The target is a DOMON domain-containing protein from a Gammaproteobacteria bacterium. Its site combines exposed loop backbone with aromatic and charged side chains.

Target sequence: MQFELKPFSSNNLVLSLAGEFSLNEDMIEVSYEVEGHLDEICWPEKCNSLERATGLWESTCLEFFLGPAGQKDYLEFNISPEGKWNCFSFLDERTGMSESDGLVLRELRSNKGARTASLEARIAAVGLRAQSLQVGISAVIRYKTGVLHYALSHGTKADFHDRRHHPLVHRGDL

The starting design is a 73-residue minibinder: GRREELAEIAREVRERNLEMARLSPEELRHVAEEIRELRALVEAYGGGGEAAELLRQLEILEFYLRRLREYPI

Modelled complex:
């Protein structure tokens, strides 16, 4: 599935943010490509290790959400360009957050050039069997004086957990 | 005993986790204080096994609380 993320509020720092999300067997592959004024955004260098961390959304953070169609529960996955990550489960919108082993980061590549930055990740999706999924894709882009919020679509508020903006996707189309 | 007390703390942690998203800002401040007290009790039992796991769960709750208050995105 190819995607393009939209900013909640217009800006002149990020010109485009797009990528691809796929699920083959038990492996998710996701890529994000940011085009813009990369000297003005936070895109930390990748470390050698891939460690879980909390609070990643406080800086540049690539995110996606997965939940079985017709159910309230879902997973949130967070990736920083430096290689820190986490997965949280929710029982309903924003409710009952806990750490989850349902998605595990296996590989990360991150590159930064003058006008583009990219992140590619492979994530093990343990026990994910649903044929139709609600898929949310979003990003936080940190800059010196604030953050930018990107998602597939937005309501009247910036709210990445608003499941109305997590389209239904058949597993065969991912 | 120690095991029973840790199990009761674990039940309280789970209960708070399930309700926090519905709480007002004032109620969340009370929960924050309660979580700090529960953490102190668990730390008094010392490290290892069940206590270590419960401390991790309490850390996640403190983080979730902060997220609900500060990061509505």
């Amino acid at each position: 599935m190819q995607f393009e993320l939209k900013p909640f509020s217009s800006n002149n720092l990020v010109l485009s943010l797009a990528g691809e999300f796929s699920l083959n067997e038990d492996m998710i592959e996701v890529s994000y490509e940011v085009e813009g004024h990369l000297d003005e955004i936070c895109w930390p260098e990748k470390c050698n290790s891939l460690e879980r961390a909390t609070g990643l959304w406080e800086s540049t953070c690539l995110e996606f959400f997965l939940g079985p169609a017709g159910q309230k529960d879902y997973l949130e996955f967070n990736i920083s360009p430096e290689g820190k990550w986490n997965c949280f489960s929710f029982l309903d919108e924003r409710t009952g957050m806990s750490e989850s082993d349902g998605l595990v980061l296996r590989e990360l590549r991150s590159n930064k050039g003058a006008r583009t930055a990219s992140l590619e990740a492979r994530i093990a999706a343990v026990g994910l069997r649903a044929q139709s999924l609600q898929v949310g894709i979003s990003a936080v882009i940190r800059y010196k004086t604030g953050v930018l919020h990107y998602a597939l679509s937005h309501g009247t508020k910036a709210d990445f957990h608003d499941r109305r903006h997590h389209p239904l996707v058949h597993r065969g189309d991912l | 005993g120690r095991r029973e007390e840790l199990a009761e703390i674990a039940r309280e942690v789970r209960e708070r986790n399930l309700e926090m998203a519905r709480l007002s800002p004032e109620e969340l401040r009370h929960v924050a204080e309660e979580i700090r007290e529960l953490r102190a009790l668990v730390e008094a039992y010392g490290g290892g096994g069940e206590a270590a796991e419960l401390l991790r769960q309490l850390e996640i709750l403190e983080f979730y609380l902060r997220r609900l208050r500060e990061y509505p995105i």

All structures and effects on binding here are computed, not measured, and reflect how a structure prediction model judges the interface.

At the start, the binder's first helix meets the target's 93–99 loop through N17. On its third helix, Y64 hydrogen-bonds to that loop's backbone, F63 lies against target W57, and R66 and R67 form salt bridges with target E58 and E76, respectively. Each step alters the parent, the best design so far. Residues belong to the binder unless marked as the target's.

## Step 1: L18D

The L18D swap is disfavored by the calculation. In helix 1, leucine grazes target L91 and T95, whereas aspartate grazes target T95 and G96. I73 also loses its packing against target F160. A charge may suit this partly hydrophobic spot poorly.

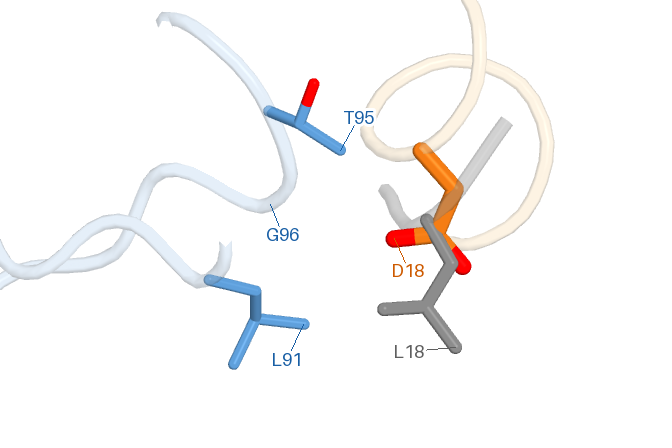
L18D beside target L91, T95 and G96, with the old side chain gray, the new one orange and target residues blue. Throughout, dashed lines are the polar contacts of just the one model drawn; the description keeps to bonds found in a majority of the models.

## Step 2: R56Q, R67M and L68V

Together, the helix 3 swaps R56Q, R67M and L68V are disfavored. M67 packs against target W57 and E58 but gives up arginine's salt bridge to target E76 and hydrogen bond to target H161. Positions 56 and 68 keep their faint contacts. The lost polar bonds are a plausible cause, though no swap is isolated.

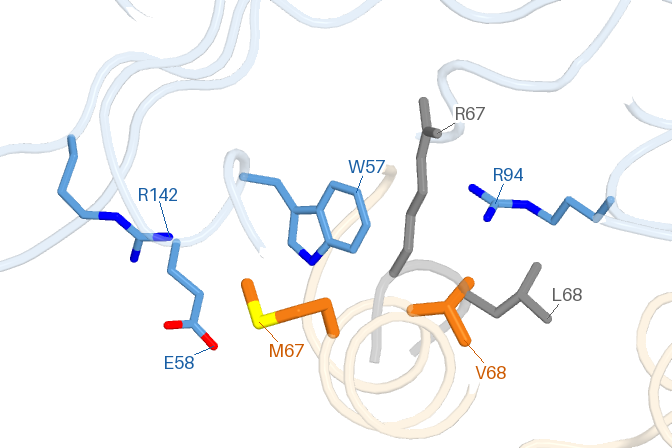
R67M and L68V near target W57, E58 and R94, with the old binder overlaid on the new pose.

## Step 3: R67I

The calculation disfavors R67I and cannot place the binder reliably. Short, branched isoleucine has no way to replace arginine's polar bonds, which may explain the result.

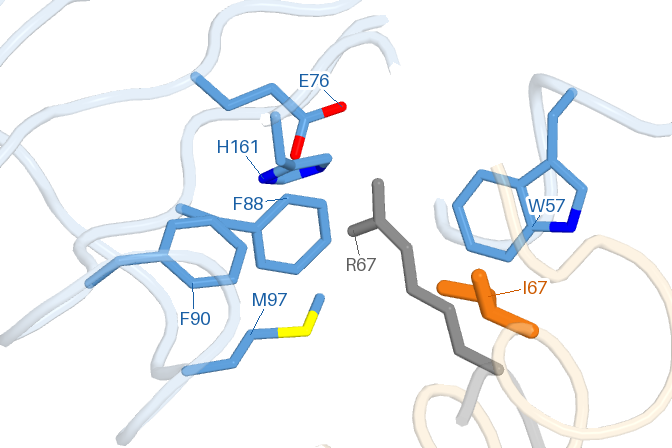
R67I among target W57, E76 and H161.

## Step 4: I60F, F63V and Y64K

Combining I60F, F63V and Y64K is disfavored, and the pose becomes uncertain. The swaps alter much of helix 3's binding face: I60 against target E99, F63 against target T54, G55 and W57, and Y64 along the target loop. Their effects cannot be separated.

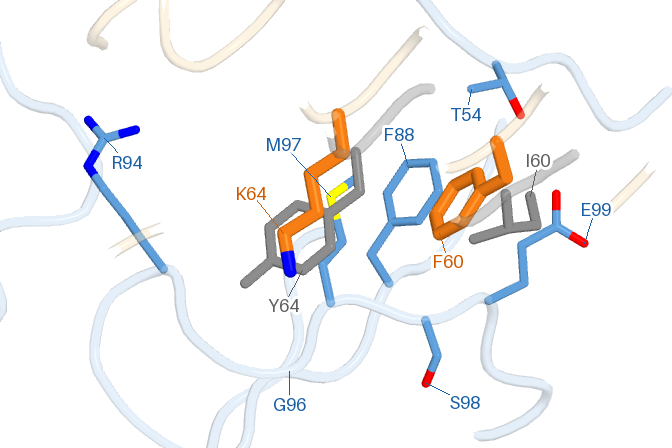
I60F and Y64K near target F88, R94, M97 and E99.

## Step 5: L18E, L68A and P72S

The set L18E, L68A and P72S is strongly disfavored, leaving no dependable pose. In the parent, both leucines touch the target lightly, and the backbone of P72, in the tail, hydrogen-bonds to target R94. Losing hydrophobic bulk and proline's rigidity might disturb the binder's shape.

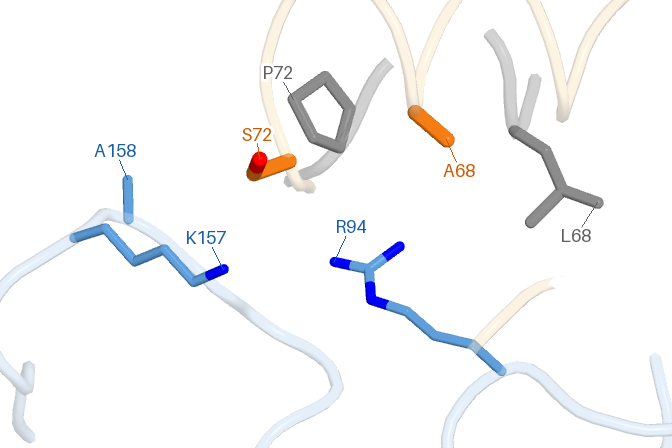
P72S and L68A near target R94, K157 and A158.

## Step 6: R67Y

The calculation is indifferent to R67Y, so arginine stays. Tyrosine keeps the packing against target W57 and trades the bonds to target E76 and H161 for packing and a hydrogen bond with target E58. A large side chain with a polar tip apparently suffices, even without the salt bridge.

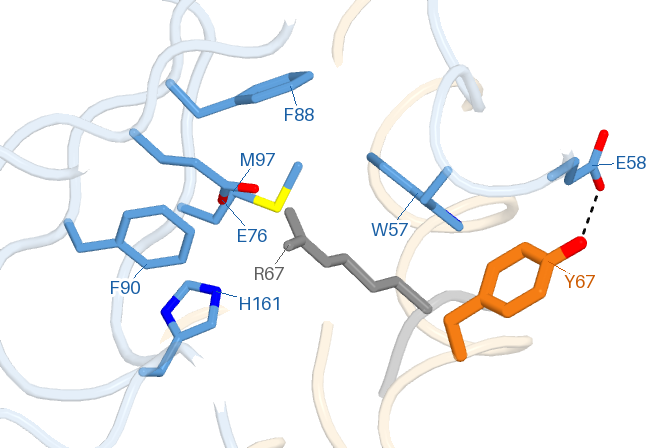
R67Y among target W57, E58, E76 and H161.

## Step 7: Y71H

Y71H is neither favored nor disfavored and is not kept. This tail position loses its packing against target W57, and Y64 loses a hydrogen bond. New packing by I60 against target F88 and M97, and by Y64 against target F90, may compensate.

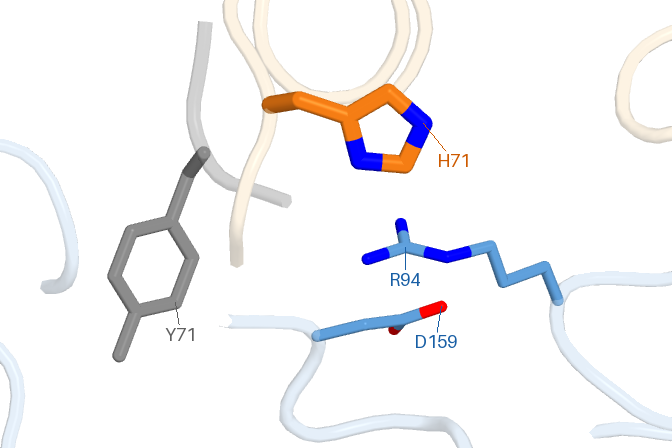
Y71H near target R94 and D159, with the old binder overlaid on the new pose.

## Step 8: Y64V

Y64V comes out about level with the parent, which stays. Valine still packs against target M97 but cannot hydrogen-bond to the backbone of target R94 and G96. Gains elsewhere, including a backbone bond between N17 and target G96, may offset the loss.

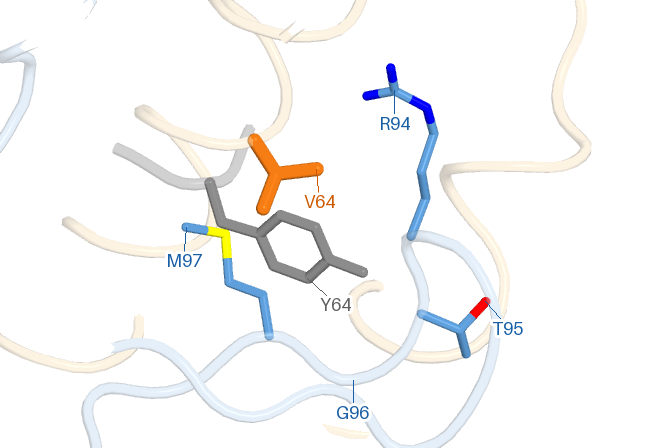
Y64V beside target R94, G96 and M97.

## Step 9: Y71W

Y71W is favored by the calculation and enters the parent. Tyrosine packs against target W57, while the larger tryptophan only brushes target R94, K157 and A158. These contacts do not explain the gain.

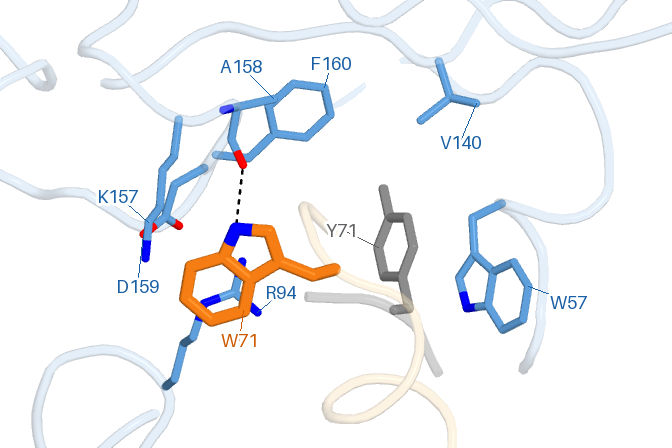
Y71W among target W57, R94, K157 and A158.

## Step 10: E19R and Y64Q

The calculation favors E19R with Y64Q, and both carry forward. Position 19 has no steady contact before or after. Glutamine covers less of the target loop than tyrosine but retains the hydrogen bond to target R94's backbone and the packing against target M97. N17 gains a backbone bond with target G96, and I60 reaches target M97. The slimmer residue may let both helices settle against the loop, although R19 could also contribute.

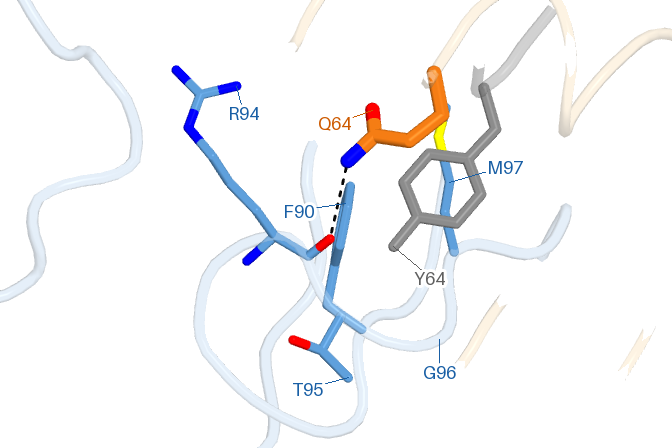
Y64Q beside target F90, R94, G96 and M97.

## Step 11: L18M, Q64R and P72M

Swapping in L18M, Q64R and P72M is strongly disfavored, and no reliable pose emerges. In this parent, P72 nestles against target H149, A158, D159 and F160, a fit that flexible methionine may lose. R64 might also be repelled by target R94, and L18M's share is unknown.

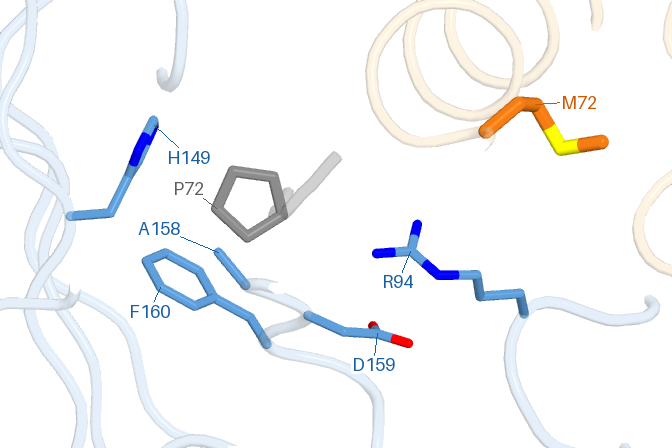
P72M near target H149, A158 and F160, with the variant overlaid on the parent's pose.

## Step 12: A21G

A21G is favored and joins the parent. In the loop after helix 1, alanine's packing against target R94 gives way to a backbone hydrogen bond with target T95, perhaps enabled by glycine's flexibility. F63 gains packing against target G55 and E58, while P72 and I73 lose their bonds to target R94.

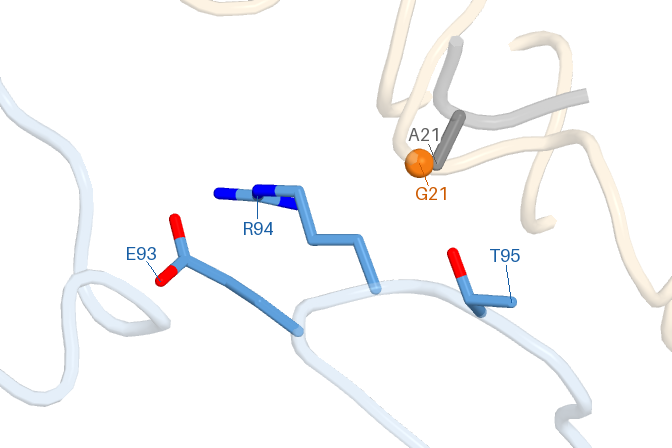
A21G beside target E93, R94 and T95.

## Step 13: N17F, R66H and P72E

Taken together, N17F, R66H and P72E are strongly disfavored. F17 contacts target M97 but lacks asparagine's hydrogen-bonding amide. H66 packs against target W57 in place of the salt bridge to target E58, and E72 loses proline's packing against target H149. G21's hydrogen bond disappears too. Any of these losses could matter.

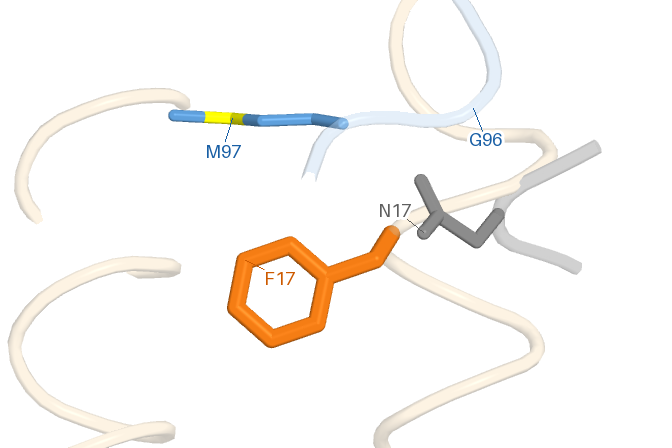
N17F beside target G96 and M97.

## Step 14: L18I

The calculation strongly disfavors L18I. Both isomers graze target L91, T95 and G96. F63 loses its packing against target E58, but the tail gains contacts, so the interface hardly explains so large a drop. Isoleucine's branching near the backbone may fit helix 1 poorly.

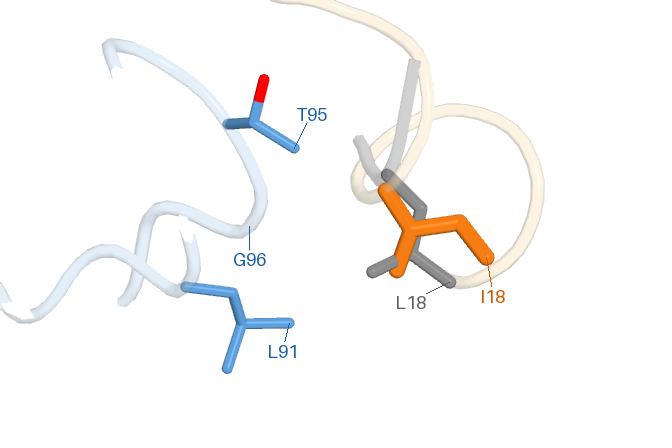
L18I beside target L91, T95 and G96.

## Step 15: M20L, Q64K and R67Y

The combination of M20L, Q64K and R67Y is strongly disfavored, with the binder's placement uncertain. M20 only skims the target, and R67Y alone is neutral in an earlier parent. Suspicion therefore falls on lysine near the positive target R94, though this remains an inference.

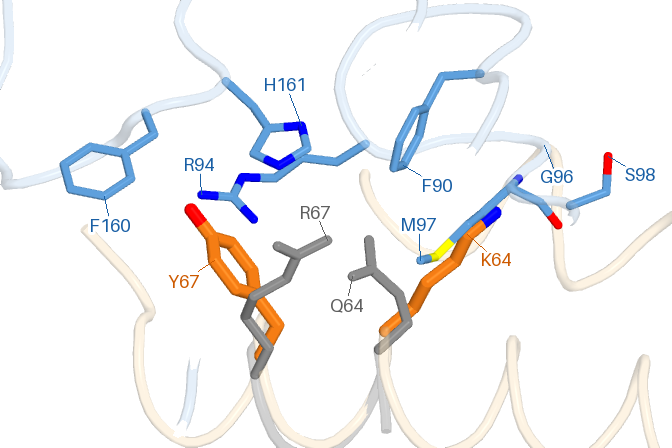
R67Y and Q64K near target R94, M97 and H161, with the variant overlaid on the parent's pose.

## Step 16: R56E, L61M and I73T

R56E, L61M and I73T leave the prediction about unchanged and are not kept. Positions 56 and 61 lose faint contacts with target E99 and M97. T73 replaces isoleucine's light touches with packing against target W57 and F160 and a backbone hydrogen bond to target H161. Added contacts thus need not improve predicted binding.

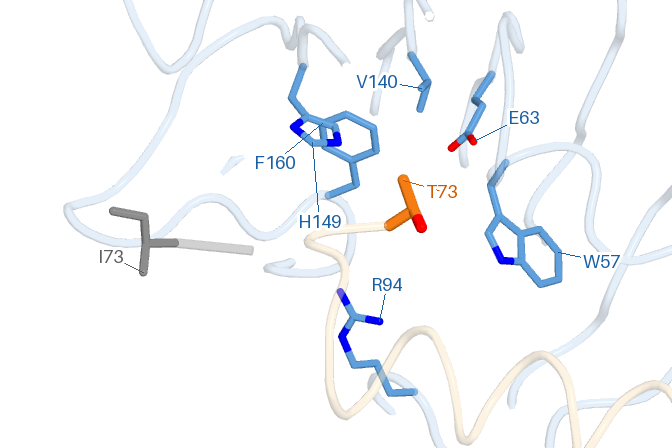
I73T near target W57, H149 and F160, with the old binder overlaid on the new pose.

## Step 17: E15A, S24D and W71M

The set E15A, S24D and W71M is favored and kept. Positions 15 and 24 have no steady contact in either design. W71, which in this parent bonds to target A158's backbone and packs along target residues 158–160, becomes a methionine that just brushes target H149. Meanwhile, N17 gains a hydrogen bond to target G96, Q57 packs against target S98, and P72 regains its bond to target R94. A less bulky tail may permit these gains, but no single swap can be credited.

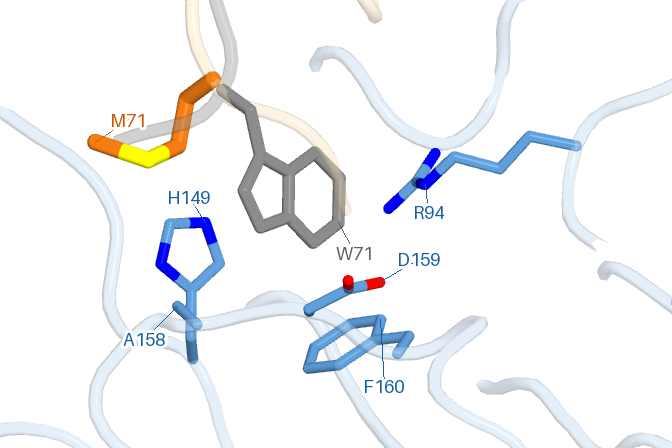
W71M among target R94, H149, A158 and F160.

## What the predictions favor

The best design carries E15A, E19R, A21G, S24D, Y64Q and Y71M. The calculation strongly favors it over the start and models its interface with confidence.

Final sequence: GRREELAEIAREVRARNLRMGRLDPEELRHVAEEIRELRALVEAYGGGGEAAELLRQLEILEFQLRRLREMPI

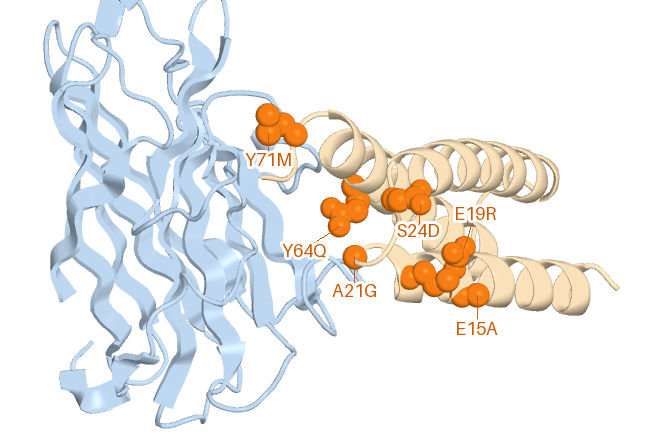
The final complex, with the target pale blue, the binder pale orange and side chains that differ from the start as orange spheres.

The predictions favor a binder that hydrogen-bonds along the target's 93–99 loop, using amides at 17, 57 and 64 and glycine at 21. Hydrophobic I60 covers target F88 and M97, and aromatic F63 lies against target W57. Positive R66 pairs with target E58, while position 67 appears to want a large, polar-tipped side chain such as arginine or tyrosine. Position 71 accepts varied residues.

The calculations also favor keeping leucine at 18 despite its light contacts, and avoiding isoleucine at 67. A positive charge at 64 and replacement of P72 look best avoided too, although that evidence comes only from combined swaps.